The starting design is a 91-residue helical minibinder against the large ribosomal subunit protein uL18 from Fokinia.

Target sequence: MINRKRRAARTRVRMKLHNKSNRMRMTVFISNCHIYSQVIDDTSGNVLLAASTLSMKADSSSKPNYSNAACAVRLGQEIAKKCKEASIEKIIFDKGAKRYHGVVKAFAESARSSGLDF

Starting binder: SLEDRLSDLVEELTPLAIELVNKAGAKFGMNRHERAGLMKTILLFMEAVVVGRESEIDVEELRPLFSEEDFEERKGYFRMIAEVRDAIARQ

Predicted complex (target, then binder):
Amino acid sequence: MINRKRRAARTRVRMKLHNKSNRMRMTVFISNCHIYSQVIDDTSGNVLLAASTLSMKADSSSKPNYSNAACAVRLGQEIAKKCKEASIEKIIFDKGAKRYHGVVKAFAESARSSGLDF
Amino acid sequence: SLEDRLSDLVEELTPLAIELVNKAGAKFGMNRHERAGLMKTILLFMEAVVVGRESEIDVEELRPLFSEEDFEERKGYFRMIAEVRDAIARQ
Repeated sequence: MINRKRRAARTRVRMKLHNKSNRMRMTVFISNCHIYSQVIDDTSGNVLLAASTLSMKADSSSKPNYSNAACAVRLGQEIAKKCKEASIEKIIFDKGAKRYHGVVKAFAESARSSGLDF
Repeated sequence: SLEDRLSDLVEELTPLAIELVNKAGAKFGMNRHERAGLMKTILLFMEAVVVGRESEIDVEELRPLFSEEDFEERKGYFRMIAEVRDAIARQ
């Protein structure tokens, strides 16, 4: 009886620790003109958060291409802010088949610098 | 400006799109890759509206992702977004 209760308690603690270490997956996608990111709970399959450069307001008179390093930095800050508001700190960065350089790197480094652990 | 209004609209629509994707995913048993793909498709659709290419979007490409009833509801939503953009542009 006592050993069963102790085993049940250890199981509940282990399950709680597993849930705390369950990392959400942060994706990046780059179109010709825009950058998109989603944060996904792979356990449920649900999309939890999304952000894109579509929501960015132009500061210049030209019609800018938003798929550049500067906008990637801004987007990394935005997605990290949304994650923080949702109490998401630890993620897995999923760049897919993209190389870790340029826009992808700028986005990831900005998100990491803004408080995301990956 | 028109771009500012469209950016604000995208920001307001993003959480609704997430809810749509997750409800469709649960209803049709979509896995995490299919849900992420649907969300990406919706965001690309919004890009086409923002850059004024909504008339070139083939909404029928989304049909396999939804039931007939859900697709017809969502198709109207995307068309409404394009109509709002056109009305704003006429100002």

Two binder helices form the interface. The first runs from the target's K57 past L54 to the strand residues L49 and A50, ending by N46 and V47. The second crosses the target's sheet at F29, Y36 and Q38. All structures and effects here come from prediction, and none has been confirmed by experiment.

Each mutant alters the binder and is compared with the incumbent, the leading design at that point.

## Along helix 2

What does L43M+V51Q+R53K do? L43 rests against the target's Y36, while V51 and the loop residue R53 have no lasting partner.

Computed binding goes up, and this mutant becomes the incumbent. M43 keeps Y36 and reaches the target's A50, Q51 grazes its C33 and H34, and K53 stays free. The binder's V50 also meets target L54, though E47 loses some packing against Y36. Flexible methionine may fit the sheet better, but the three mutations share the credit.

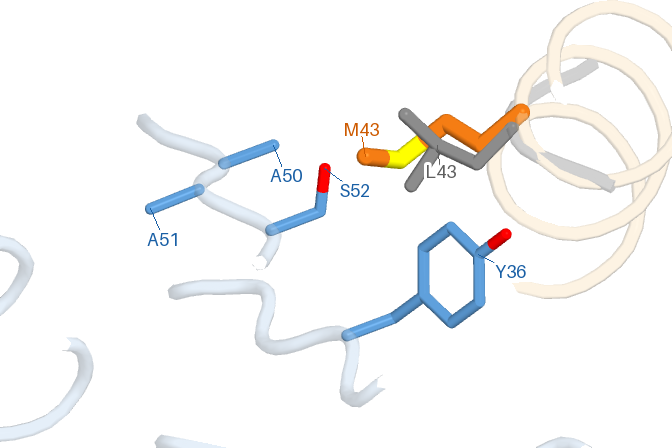
L43M near target Y36 and A50, with the old side chain gray, the new one orange and target residues blue. In every panel, a dashed line is a polar contact in that particular model; only those that persist from model to model count as bonds in the text.

## Three greasier side chains

How does V10L+A36F+E47L fare? On helix 1, V10 touches the target's L54 and S55. On helix 2, A36 makes a backbone hydrogen bond to target Q38, and E47 hydrogen-bonds to target S31 and Y36.

It comes out behind in the prediction. L10 keeps its partners and F36 spreads over the target's T27, F29, Y36 and Q38, but L47 only brushes L54. The binder's S7 also loses several contacts. The lost hydrogen bonds may outweigh the added packing.

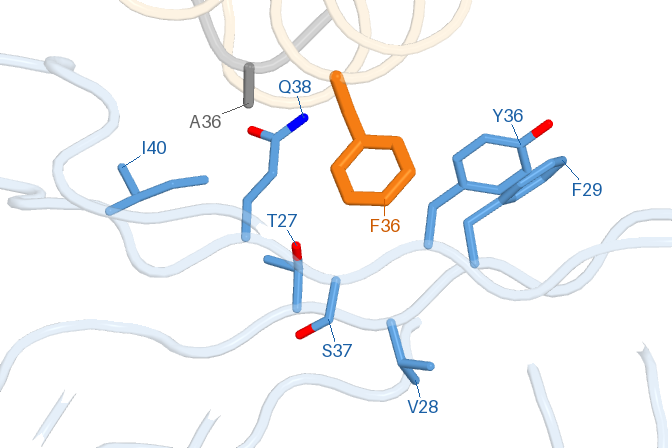
A36F beside target T27, F29, Y36 and Q38.

## The end of helix 1

Does F28H matter, when F28 has no regular contact with the target?

It is predicted to strengthen binding, and joins the incumbent. H28 makes no contact either, though the binder's M43 shifts from target A50 to Q38. The contacts do not explain the gain; a subtle change in how the helices sit is one possibility.

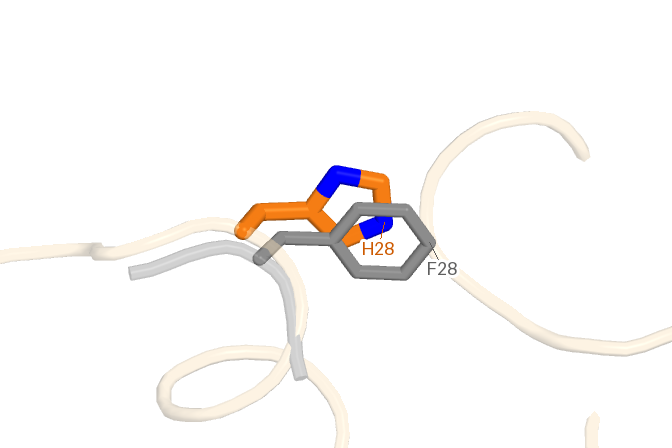
F28H, with no target residue close enough to draw.

## A charge reversal

What about E73R, which flips a charge on helix 4, away from the interface?

Computed binding holds level, so the incumbent stays. R73 finds no partner, and this position is probably too remote for its charge to count.

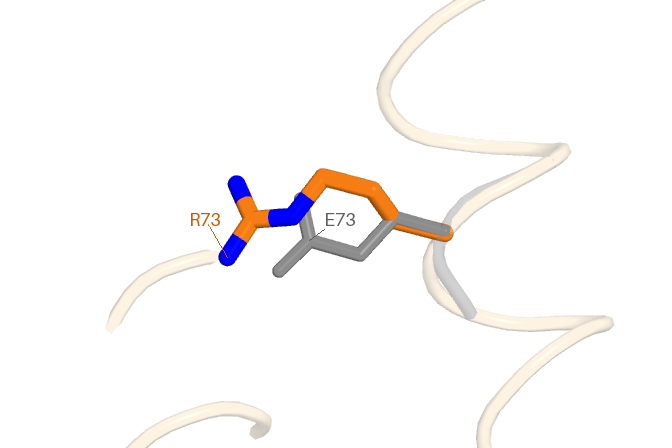
E73R, with no target residue within drawing range.

## A glycine in helix 4

G76 also lies clear of the target, so what does G76R bring?

The prediction is essentially unchanged, and the mutation is left behind. Arginine generally suits a helix better than glycine, but R76 reaches nothing. Elsewhere, the binder's I18 gains target A50 and its V50 loses target L54, with no net effect.

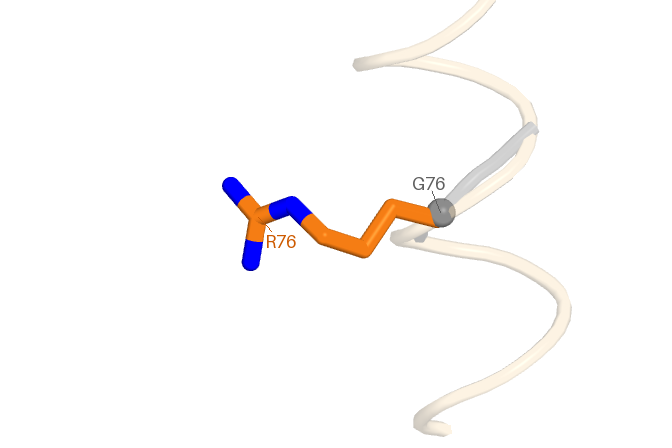
G76R, with no target residue near enough to show.

## Swapping polar and nonpolar

What follows from I18D+N22L+E47L? On helix 1, I18 lies against the target's V47 and L49, and N22 hydrogen-bonds to the backbone of that valine. E47 has its bonds to target S31 and Y36.

Computed binding falls sharply. The model cannot place this mutant reliably, so its contacts are unknown. Putting a charge on a greasy patch while removing two hydrogen-bonding side chains offers several plausible causes.

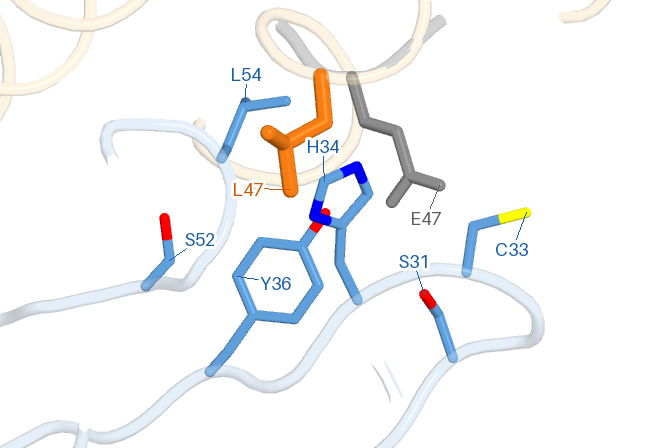
E47L laid onto the earlier design's pose, near target S31, H34 and Y36.

## Two acids and a glutamine

Where does D4L+E11D+Q51H land? On helix 1, D4 leans on the target's K57, while E11 hydrogen-bonds to target S55 and forms a salt bridge with K82, close to the like-charged E78. Q51 skims target C33 and H34.

It is inferior by the score. H51 gains a hydrogen bond to H34, but L4 leaves K57. The shorter D11 keeps S55 and loses K82 while remaining near E78, which may leave repulsion without compensation.

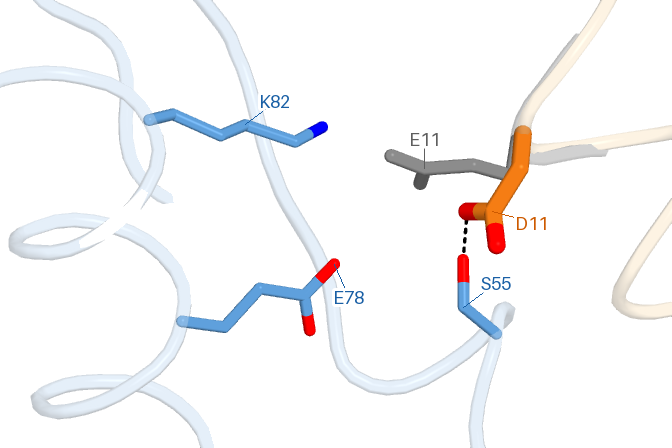
E11D with target S55, E78 and K82.

## Trimming an arginine

What happens with R35A? This helix 2 arginine lies along a target loop, touching G45 and hydrogen-bonding to N46.

The prediction is a tie, and the incumbent keeps R35. A35 only grazes target G45 and V47, while the binder's R32 picks up a backbone hydrogen bond to target R25. The bond to N46 seems dispensable, perhaps because water can readily replace it.

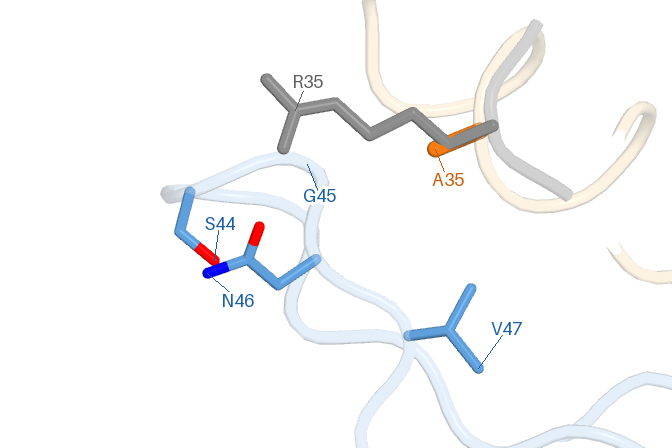
R35A beside the target stretch from S44 to V47.

## Three polar positions

What is the effect of E11D+N22Y+E47M? All three original residues make hydrogen bonds to the target: E11 to S55, N22 to the V47 backbone, and E47 to S31 and Y36.

This mutant comes out far behind in the prediction, with no trustworthy placement on the target. As in the earlier collapse, N22 and E47 are replaced together. That suggests they help fix the binder's position, although neither is tested alone.

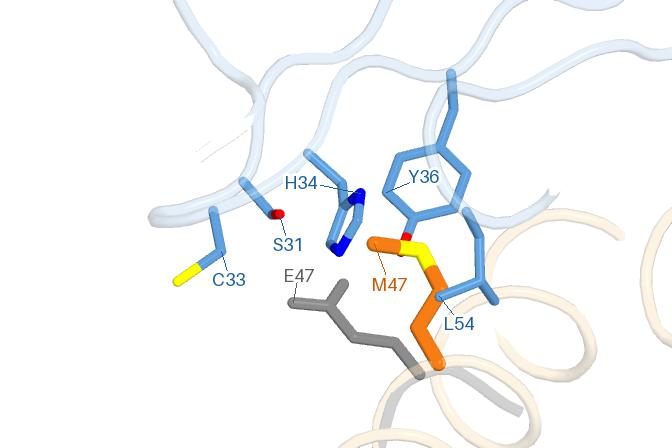
E47M overlaid on the earlier design's pose, beside target S31, H34 and Y36.

## An amide and two smaller residues

How does D4Q+I18V+L44T compare? D4 touches the target's K57, I18 its V47 and L49, and L44, on helix 2, its F29 and Y36.

Computed binding is about the same, so nothing is carried forward. V18 keeps both partners, T44 holds only Y36, and Q4 just brushes K57. The binder's D8 also loses its salt bridge to that lysine. Valine shares isoleucine's branching next to the backbone, which may preserve the fit.

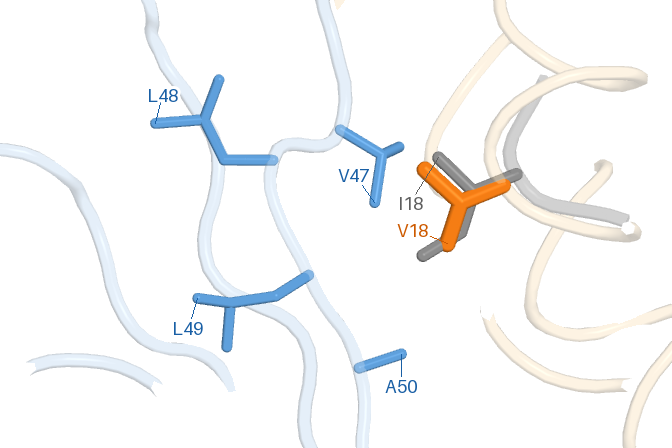
I18V against target V47, L48, L49 and A50.

## Position 51 alone

What does Q51M do to a helix 2 residue that only skims the target's C33 and H34?

The score shows no real difference, and Q51 stays. M51 loses even that light touch, suggesting that the glutamine's contacts contribute little.

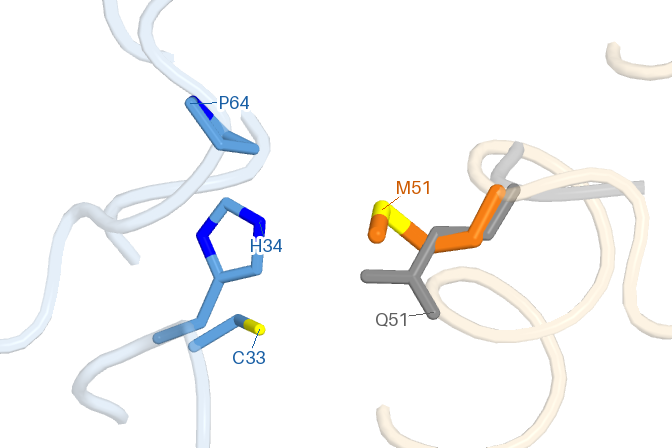
Q51M near target C33, H34 and P64.

## Acids and a ring on helix 2

What comes of R32E+A36D+L44F? R32 forms a salt bridge with the target's D42, despite sitting near its R25. A36 bonds through its backbone to target Q38, and L44 covers target F29 and Y36.

The combination is predicted to weaken binding. D36 adds a hydrogen bond to Q38 and touches target I40, but E32 now faces the like-charged D42. F44 loses F29 and hardly meets Y36. Repulsion and poorer packing could each contribute.

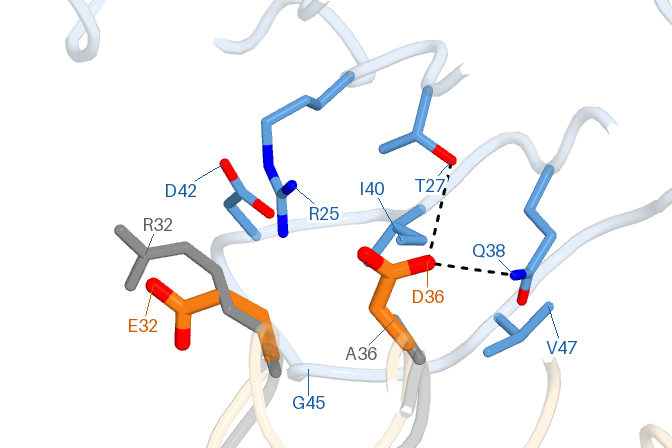
R32E and A36D among target R25, Q38, I40 and D42.

## Lysine at position 44

What happens when L44K changes only the leucine lying on the target's F29 and Y36?

Computed binding drops steeply. K44 keeps F29 but loses Y36, and the binder's M43 slips from target Q38 to A50. A charged tip is probably costly on this aromatic patch. The small, uncharged threonine, which kept Y36, was tolerated in its combination.

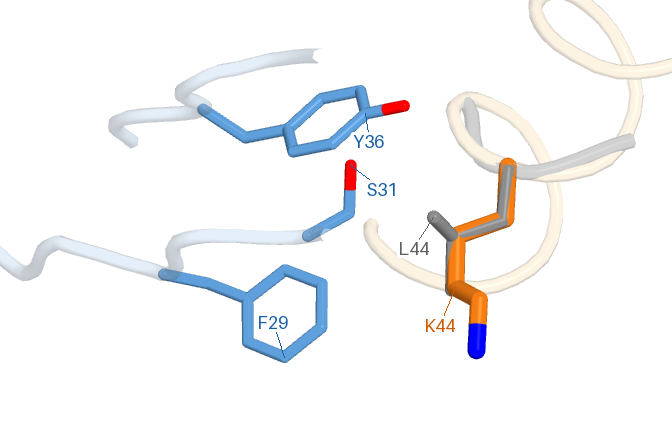
L44K by target F29, S31 and Y36.

## Spread across the interface

How does E11M+N22R+V50A perform? E11 engages the target's S55 and K82, N22 its N46 and the V47 backbone, and V50, on helix 2, its L54.

It trails the incumbent in the prediction. M11 still touches S55 and R22 still touches N46, but the hydrogen bonds and salt bridge are gone, and A50 of the binder scarcely reaches L54. The polar losses are a likely cause, though the mutations cannot be separated.

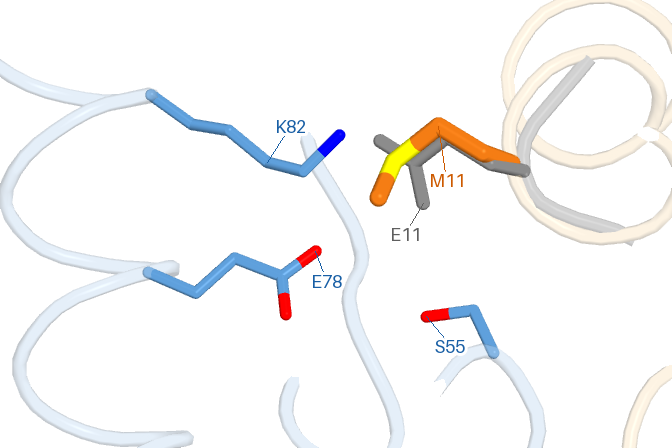
E11M near target S55, E78 and K82.

## A ring at position 50

What does V50F make of the valine's contact with the target's L54?

Computed binding goes down. Despite its size, F50 makes only glancing contact with L54. Other mutants lost this contact at no predicted cost, so the ring itself may be awkward to accommodate.

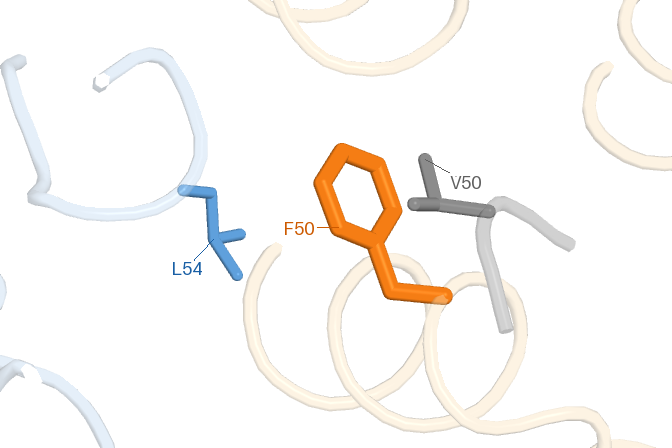
V50F next to target L54.

## An isomer at position 18

I18 sits on the target's V47 and L49, so what does I18L, which just moves a branch point, do?

It is far inferior by the score. L18 keeps both partners, but contacts loosen elsewhere: the binder's V10, M43 and V50 lose the target's S55, Q38 and L54, respectively. Since valine was tolerated, branching next to the backbone may be what seats the helix properly.

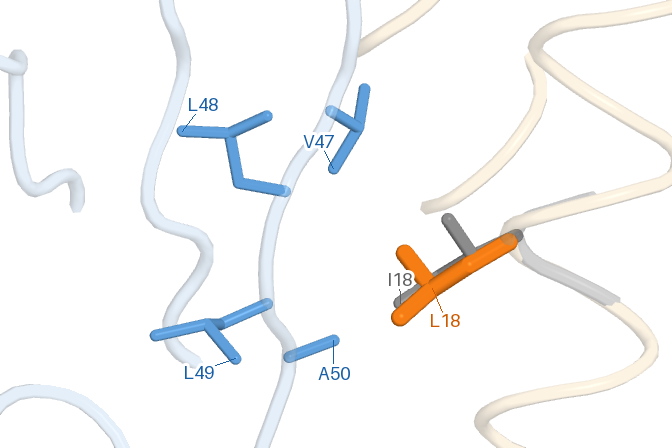
I18L over target V47, L49 and A50.

## Leucine for methionine

What about M39L, where the helix 2 methionine spans the target's Q38 and V47?

Predicted binding stays about level, and M39 is retained. L39 keeps Q38 but not V47, and the binder's M43 also leaves Q38. This position appears to accept either nonpolar side chain.

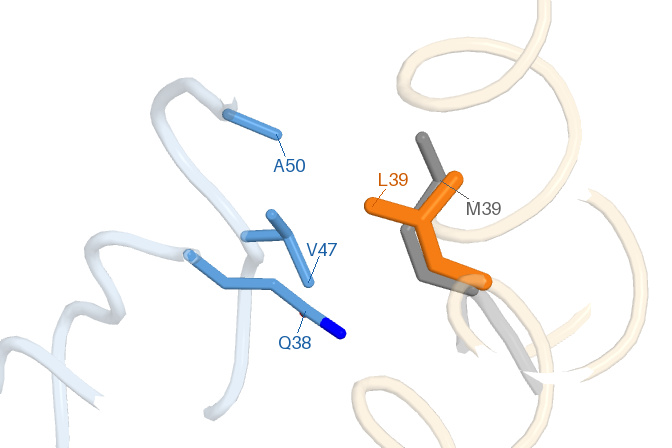
M39L with target Q38, V47 and A50.

## An amide at position 11

What does E11N do to the glutamate that bonds to the target's S55 and K82 beside its acidic E78?

The two designs are even in the prediction, and the incumbent stands. N11 keeps the S55 hydrogen bond and sheds both the salt bridge and the repulsion, which may roughly cancel. Meanwhile, the binder's D4 replaces D8 in the salt bridge with target K57.

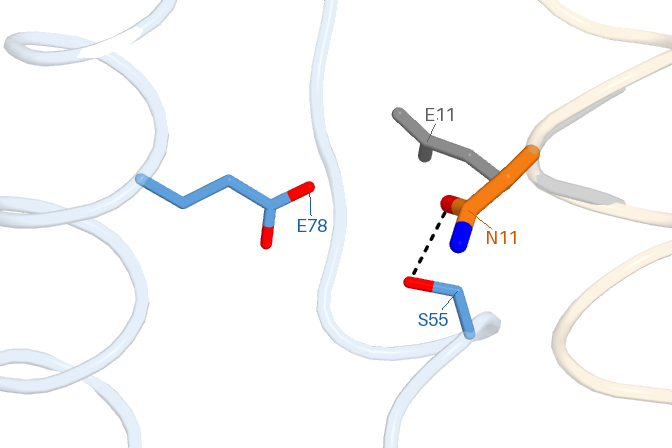
E11N near target S55 and E78, with the old binder laid onto the new pose.

## What this target wants

The best design overall carries F28H+L43M+V51Q+R53K. Its predicted binding is far stronger than that of the start, and its interface is modelled with confidence.

Final binder: SLEDRLSDLVEELTPLAIELVNKAGAKHGMNRHERAGLMKTIMLFMEAVVQGKESEIDVEELRPLFSEEDFEERKGYFRMIAEVRDAIARQ

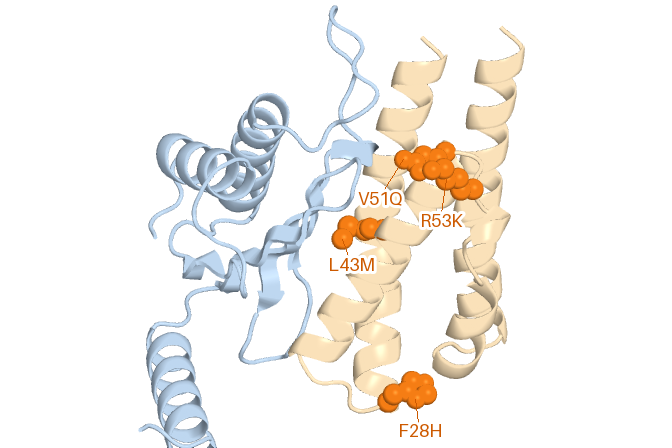
The final complex, with the target pale blue, the binder pale orange and the side chains changed from the start as orange spheres.

The predictions favor a close nonpolar fit at two binder positions. Position 18, over target V47 and L49, suits isoleucine or valine, while leucine is very costly. Position 44, over target F29 and Y36, suits leucine, seems to tolerate threonine and strongly disfavors lysine. Nearby, they favor valine over phenylalanine at 50 and accept methionine or leucine at 39. M43 arrived in a successful combination, and H28 helps for reasons the contacts leave open.

They also favor keeping the binder's polar anchors: N22 for the target's V47 backbone, E47 for its S31 and Y36, and R32 opposite its D42. Every mutant replacing these fell behind, though always with other mutations present. Position 11 does well with glutamate or asparagine bonding to target S55, whereas aspartate and methionine appear only in losing combinations.

Positions 35, 51, 73 and 76 look more forgiving. What the predictions advise against is charge on the nonpolar patches, an acid facing target D42, and giving up the anchoring hydrogen bonds for greasy bulk.